Our target was a DUF1330 domain-containing protein from Hyphomicrobiales: MPALVIAEVRPRAAEKLGEYSAAAASTIAAFGGEFVHRGKFVEALSGSTTGHGLGIIRFPDLQAAKDWFMSPEYQAIAPLREEAADMSFRLYEVAG

We started from this antibody Fv, numbered sequentially along each chain: VH: QVQLQESGPGLVKPSETLSLTCTVSGFTETVYYDHWVRQAPGKGLEWLGVITSGGRTNYNTPFTSRLTISVDTSKNQFSLKLSSVTAADTAVYYCARVDLFNNFHWGQGTLVTVSS VL: EIVLTQSPDFQSVTPKEKVTITCRASQSIFDFLHWYQQKPDQSPKLLIKHASTLLSGIPSRFSGSGSGTDFTLTINSLEAEDAATYYCQQVQKLPFTFGQGTKLEIK

This is the structural model for those sequences.
Amino acid sequence: MPALVIAEVRPRAAEKLGEYSAAAASTIAAFGGEFVHRGKFVEALSGSTTGHGLGIIRFPDLQAAKDWFMSPEYQAIAPLREEAADMSFRLYEVAG
Amino acid sequence: QVQLQESGPGLVKPSETLSLTCTVSGFTETVYYDHWVRQAPGKGLEWLGVITSGGRTNYNTPFTSRLTISVDTSKNQFSLKLSSVTAADTAVYYCARVDLFNNFHWGQGTLVTVSS
Amino acid sequence: EIVLTQSPDFQSVTPKEKVTITCRASQSIFDFLHWYQQKPDQSPKLLIKHASTLLSGIPSRFSGSGSGTDFTLTINSLEAEDAATYYCQQVQKLPFTFGQGTKLEIK
């Protein structure tokens, strides 16, 4: 069953976010992942939200997504991530 | 300065296994991605596969049954084995190491000829 | 898999002119595209990563643009040393496919 990682991004430093995004994409691809969508917040249709940017990443399965997030490769860019933005990640299993 | 060098037999018989080693010098980072790419004479570049410094591999689909990539982090080496070769596998084989910031370091390439 | 189609396959150019090479992806790859230069009997050399980021040591006459499916490599004042074959590569999704190449020759 495929997995989705949903990232919500509040930028702190735009140039650093560009650097982070490039490095992260390489780690994602090496673990069989791919970006499905990137989005910017427009408005809340109901409920309250912080209105952050959106990244949707698909992995072949939950294990690939977990291996990616915990990998030495991805964790090595965590300091750059923290400098670039506030980010939150949620992991979902989805039907094929 | 980072240098990569491919090594291995330049001539391989059909049905046998092509085996190459890439030796990396001048690279001190512990996290990286090691790629193999080939180029048949007069043709374009063909990506074969990747191994991460942590040992995770991904292979181009036509090669999944024949290709093995491995890494030896203690020797700063990574290798390619391609089984059951034919004349179609004759190519220049390149190794490349990529750091976390997508700086690419390519080997010089080595021609491997598959011939009786 | 993601197919990259370059245009043109071949171009004969005069020094000092502006050269434009395009790469079209069969599906969106966002900005996950690399550009390489390859001279005869040499390994590929990365010029531009992620559509538009020029690598250190690459002359500023090279630039890249585009996102989604359409990408452009530009050489804004061609020099004789720029005669080579140029490849795009997508790095969005495995397998990391290359375009078929664009050969530039000097008139």

Every structure and binding outcome here came from a model, and none was measured.

The first step, light-chain Q92L, made predicted binding weaker. In CDR-L3, Gln92 had rested against target Glu34 and hydrogen-bonded to the backbone of target Phe35. A leucine side chain cannot make that bond, which may explain the loss, although the variant could not be placed reliably on the target.

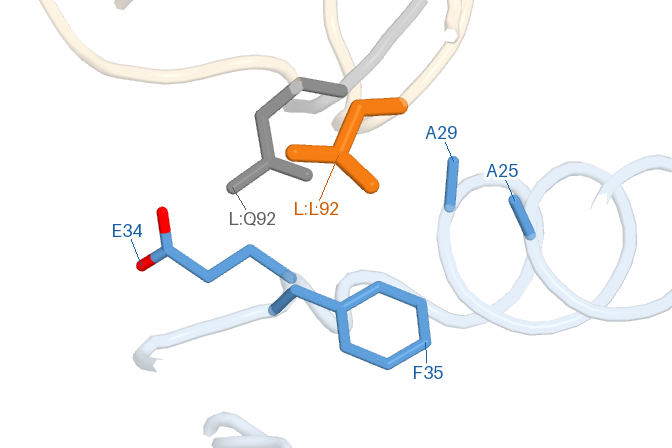
Light-chain Q92L is laid onto the earlier pose, with the old side chain gray, the new one orange, and target Ala25, Ala29, Glu34 and Phe35 blue. These views use one predicted model apiece and draw its polar contacts as dashes; the text counts only contacts that most of the models share.

For heavy-chain L100E, the prediction was weakened binding relative to the incumbent, our best design so far. Leu100, in CDR-H3, had leaned on target Ile77. The new pose was uncertain, but a charged carboxylate was presumably a poor partner for that hydrophobic side chain.

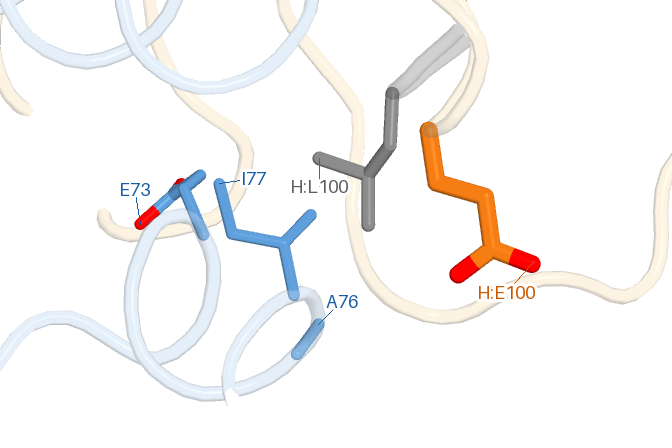
Heavy-chain L100E is laid onto the earlier pose beside target Glu73, Ala76 and Ile77.

The S53R/F30R variant, changed at heavy-chain 53 and light-chain 30, was predicted to bind worse. Ser53, in CDR-H2, had only grazed target Glu73, whereas Phe30, in CDR-L1, had lain along the target strand from Phe35 to Arg38. Trading that ring for a positive charge near Arg38 may have hurt, but with paired replacements and no dependable pose, we could not assign the blame.

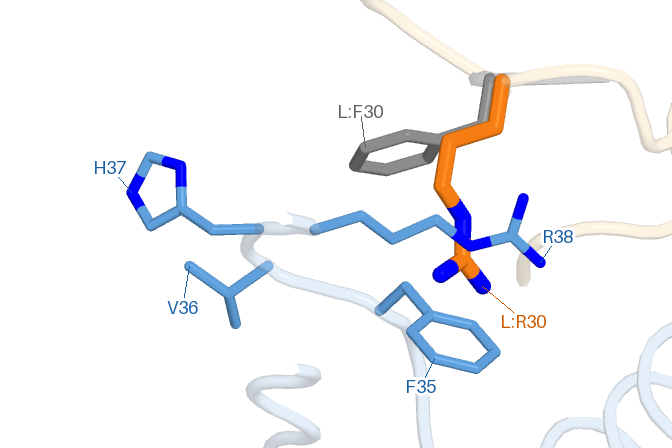
Light-chain F30R is laid onto the earlier pose beside target Phe35 through Arg38.

Carrying light-chain F30N alone, the binder was impaired in modelled binding. No trustworthy pose emerged, but this step did isolate the position. Small, polar asparagine probably could not cover the target strand as the phenylalanine ring had.

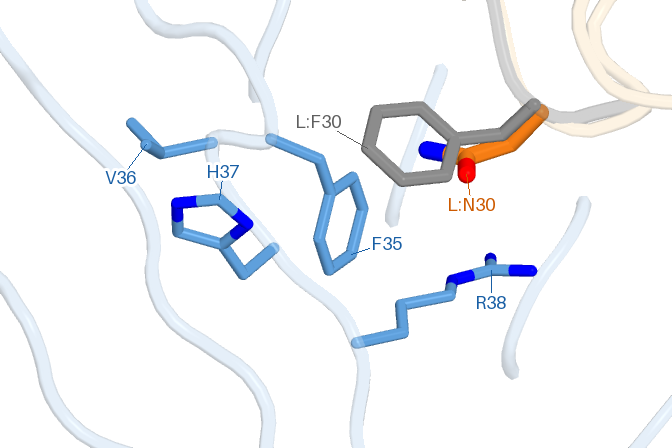
Light-chain F30N is overlaid on the earlier pose with target Phe35 through Arg38.

Heavy-chain F101M, in CDR-H3, made computed binding weaker. Phe101 had hardly reached target Leu80, and the methionine variant had no reliable placement, so the contacts did not explain the result.

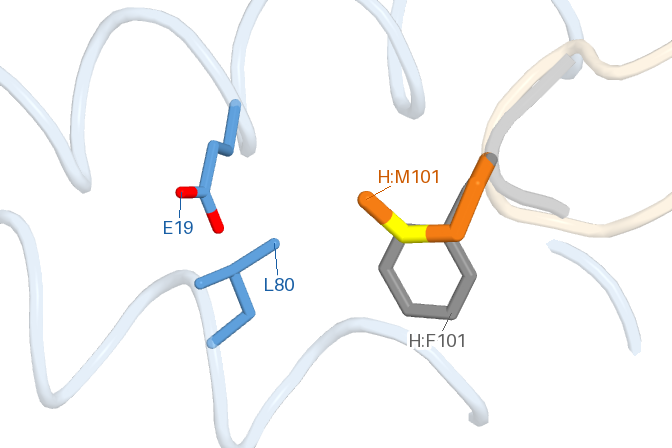
Heavy-chain F101M is overlaid on the earlier pose with target Glu19 and Leu80.

For light-chain H50V, the model called binding improved, and this variant became the incumbent. In CDR-L2, histidine and valine both sat against target Ala22, while elsewhere light-chain Gln92 lost its packing with target Glu34. A compact, nonpolar side chain may simply have been a better match for the alanine's methyl group.

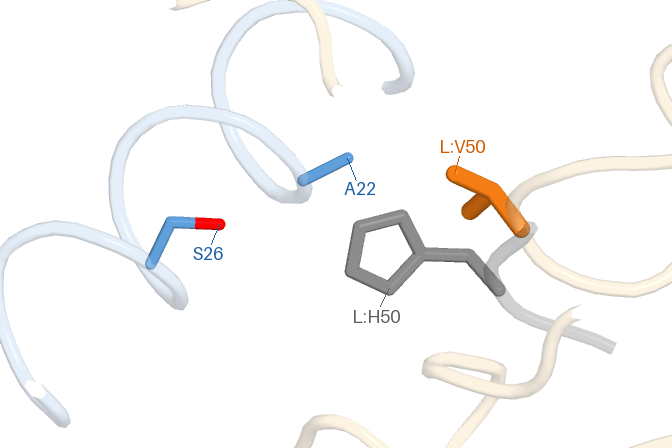
Light-chain H50V is shown with target Ala22 and Ser26.

The heavy-chain N58M variant, built on that new incumbent, was predicted to bind far worse. Asn58, in CDR-H2, had hydrogen-bonded to the backbone of target Ala30. Methionine is longer and has no donor in its side chain, so the missing bond was a plausible cause, though the variant's pose remained unsettled.

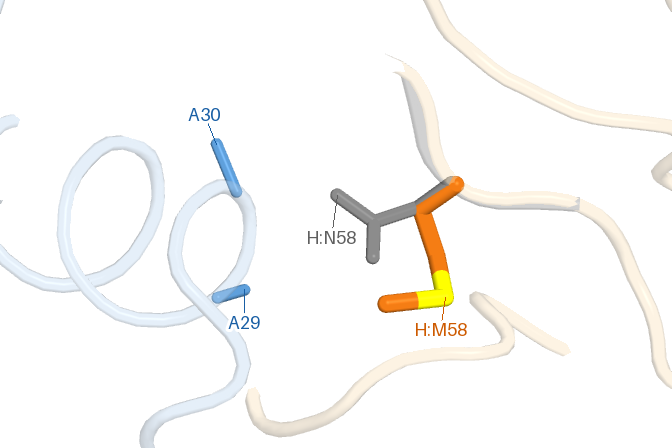
Heavy-chain N58M is laid onto the earlier pose beside target Ala29 and Ala30.

Carrying G54K/F30D, at heavy-chain 54 and light-chain 30, the binder was severely impaired in predicted binding. Gly54, in CDR-H2, had bonded through its backbone to target Glu73, and Phe30 had covered target Phe35, Val36 and His37. No convincing pose was found. Lysine may have strained the loop, and aspartate may have given up the strand packing, but their effects could not be separated.

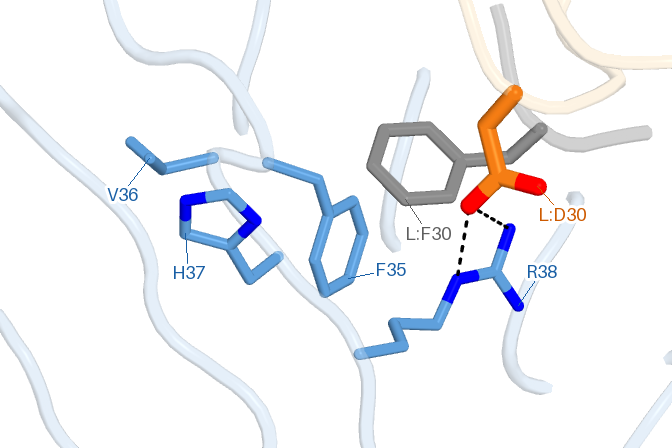
Light-chain F30D is shown with target Phe35 through Arg38.

Heavy-chain S53G made modelled binding weaker. Ser53 had made only glancing contact with target Glu73, and the variant could not be positioned with confidence, so the contacts told us little. Perhaps glycine loosened the loop that presented heavy-chain Thr52 and Gly54 to that glutamate.

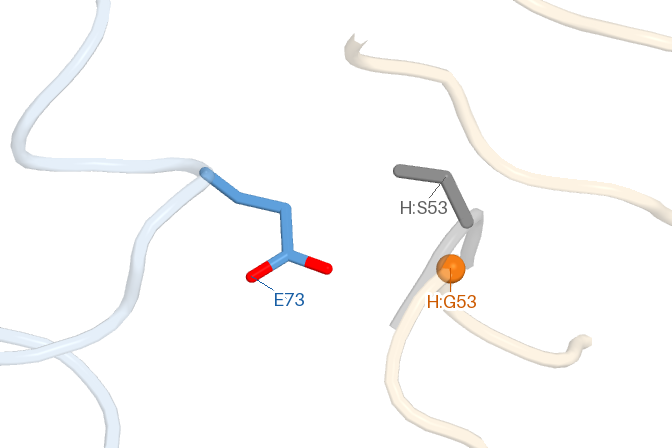
Heavy-chain S53G is shown with target Glu73.

For Y33F/Q92N, at heavy-chain 33 and light-chain 92, the prediction was greatly improved binding, and both replacements joined the incumbent. In CDR-H1, Phe33 nestled against target Ser26, Thr27, Ala30 and Glu73, just as tyrosine had. Asn92 lacked glutamine's bond to the target Phe35 backbone and merely brushed Ala29, Gly33, Glu34 and Phe35. Heavy-chain Thr52 also lost its hydrogen bond to target Glu73.

So where did the gain come from? The contacts did not say. Removing the tyrosine hydroxyl might have spared the cost of burying a polar group, but neither replacement was tried alone.

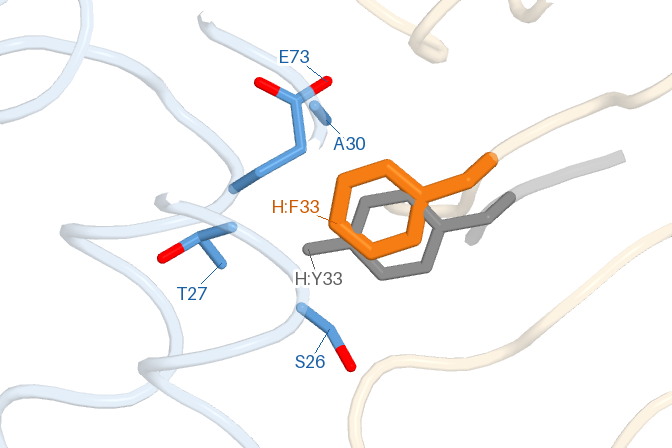
Heavy-chain Y33F is shown with target Ser26, Thr27, Ala30 and Glu73.

The light-chain F96Y variant was predicted to bind better, and it took over as the incumbent. Either ring at this CDR-L3 position met target Ala29, and the differences lay elsewhere. Heavy-chain Thr52 regained its bond to target Glu73, heavy-chain Asn102 settled against target Ala22, and light-chain Phe32 reached target Arg38, while heavy-chain Leu100 lost its packing with Glu73. The added hydroxyl may therefore have acted indirectly, by adjusting how the loops sat.

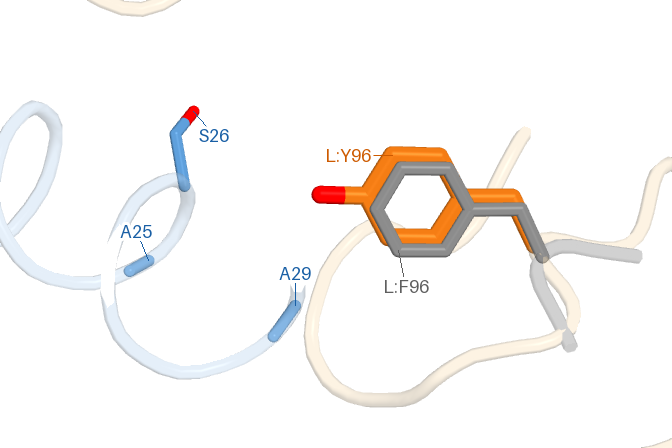
Light-chain F96Y is shown with target Ala25, Ser26 and Ala29.

Carrying heavy-chain V31I, the binder was essentially unchanged in computed binding, so the incumbent kept valine. In CDR-H1, Val31 had touched target Pro72, Glu73 and Ala76. Isoleucine retained Pro72 and Glu73 but not Ala76, and the hydrogen bonds that heavy-chain Ser53 had by now formed with Glu73 disappeared. The extra bulk seemed tolerated, though the contacts did not show why those losses cost so little.

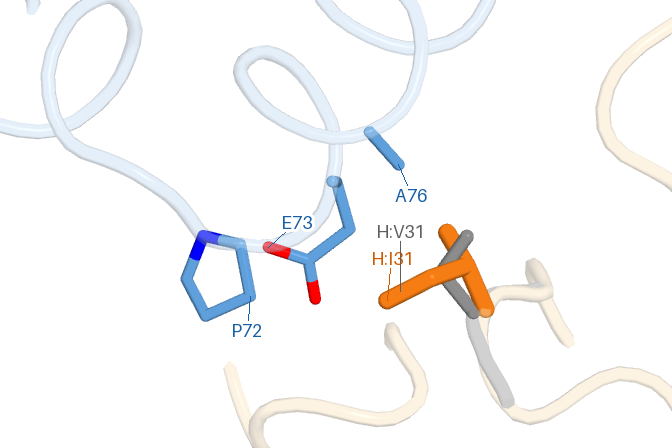
Heavy-chain V31I is shown with target Pro72, Glu73 and Ala76.

Y32R/F30Y, at heavy-chain 32 and light-chain 30, made predicted binding much weaker. In CDR-H1, Arg32 only skimmed target Glu73, like the tyrosine before it. Light-chain Tyr30 still lay against target Phe35, His37 and Arg38, and added hydrogen bonds to the backbone of Val36 and His37. Meanwhile, heavy-chain Thr52 lost its bond and packing with target Glu73, and heavy-chain Asn102 lost its packing with target Ala22. Either replacement could have been responsible, and the new bonds evidently did not compensate.

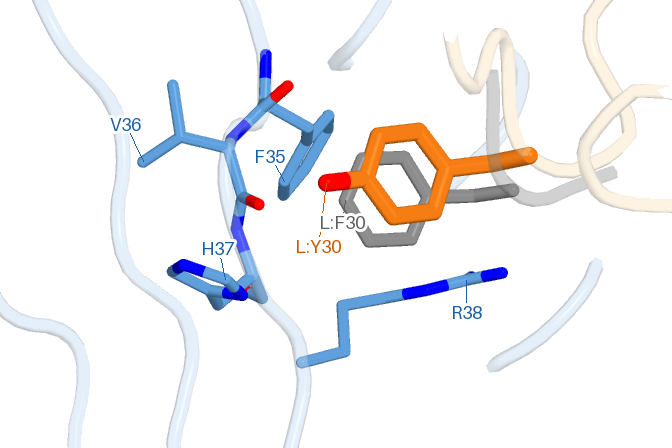
Light-chain F30Y is shown with target Phe35 through Arg38.

For heavy-chain R56W, the model called binding greatly weakened. Arg56, in CDR-H2, had both lain against target Phe31 and formed a salt bridge with target Asp67. Tryptophan preserved the packing, and light-chain Leu94 even picked up target Ala30, but the salt bridge was gone. That pointed to the charge as the important feature.

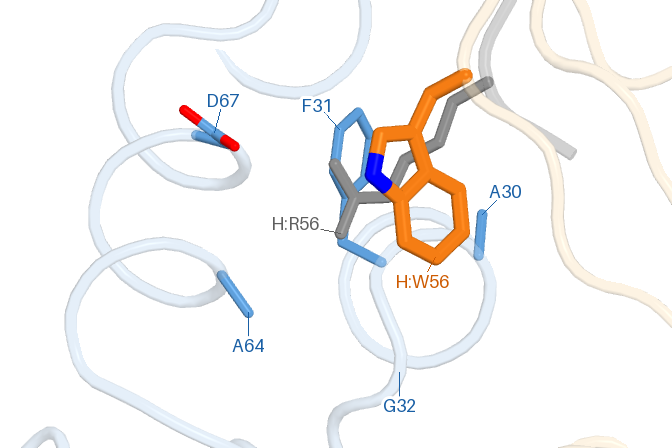
Heavy-chain R56W is shown with target Ala30, Phe31, Gly32, Ala64 and Asp67.

The light-chain Y96V variant was expected to bind worse. Tyr96 had reached target Ala29, whereas valine made no lasting contact with the target. Light-chain Gln27 gained a hydrogen bond to target Glu34, and light-chain Phe32 gained contact with target Ala22, but these apparently could not replace the reach of an aromatic ring.

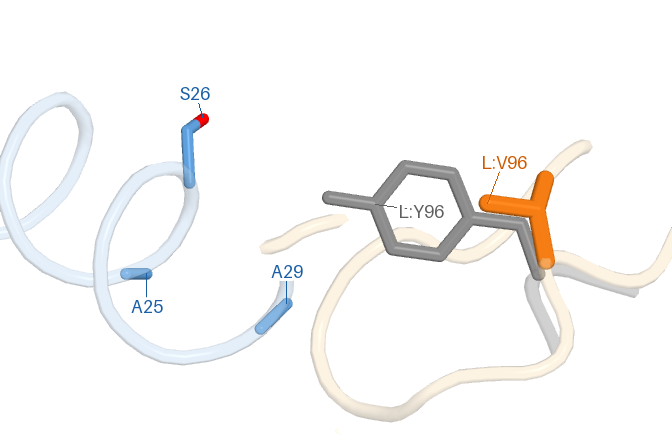
Light-chain Y96V is shown with target Ala25, Ser26 and Ala29.

Carrying light-chain V50H, a return to the starting residue, the binder was impaired in predicted binding. Histidine still touched target Ala22, as valine had, but heavy-chain Asn102 no longer packed there. This agreed with the earlier step at this position and again suggested that the smaller, nonpolar side chain fitted better.

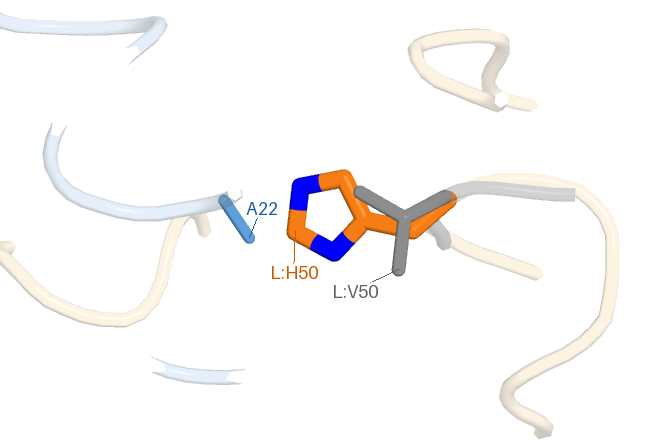
Light-chain V50H is shown with target Ala22.

The best design overall thus carried heavy-chain Y33F and light-chain H50V/Q92N/F96Y. It had a confidently modelled interface and was predicted to bind far better than the starting antibody.

Its sequence was: VH: QVQLQESGPGLVKPSETLSLTCTVSGFTETVYFDHWVRQAPGKGLEWLGVITSGGRTNYNTPFTSRLTISVDTSKNQFSLKLSSVTAADTAVYYCARVDLFNNFHWGQGTLVTVSS VL: EIVLTQSPDFQSVTPKEKVTITCRASQSIFDFLHWYQQKPDQSPKLLIKVASTLLSGIPSRFSGSGSGTDFTLTINSLEAEDAATYYCQQVNKLPYTFGQGTKLEIK

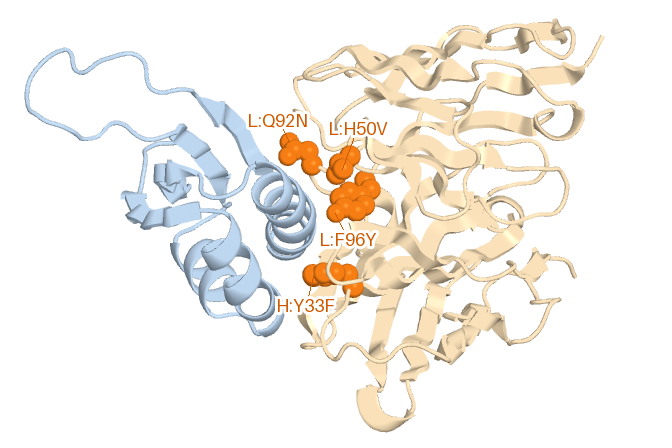
The whole final complex is shown with the target pale blue, the binder pale orange, and the side chains that differ from the start as orange spheres.

So what did this target want from a binder? Against its alanine-rich helix, the predictions favored nonpolar surfaces of suitable size: compact valine at light-chain 50 for target Ala22, and an aromatic ring at light-chain 96, preferably tyrosine, for target Ala29. They favored heavy-chain Phe33 and light-chain Asn92 as a pair, with the ring on that helix and, in the final design, the amide bonded to the target Phe35 backbone.

Along the target strand, they favored phenylalanine at light-chain 30, since every variant that replaced it fared worse, although only asparagine was tried alone. Salt bridges from light-chain Asp31 to target Arg38 and from light-chain Lys93 to target Glu34 flanked that contact, but went untested.

On the heavy chain, the predictions favored positively charged Arg56 for target Asp67, the amide of Asn58 for the target Ala30 backbone, and hydrophobic Leu100 for target Ile77. They also favored keeping heavy-chain Phe101, along with the small residues from Thr52 to Gly54 that hydrogen-bonded to target Glu73.

The things to avoid, by these predictions, were putting charged or small polar groups in place of hydrophobic packing, exchanging a backbone-bonding amide or a salt bridge for nonpolar bulk, and shortening a side chain until it no longer reached the target.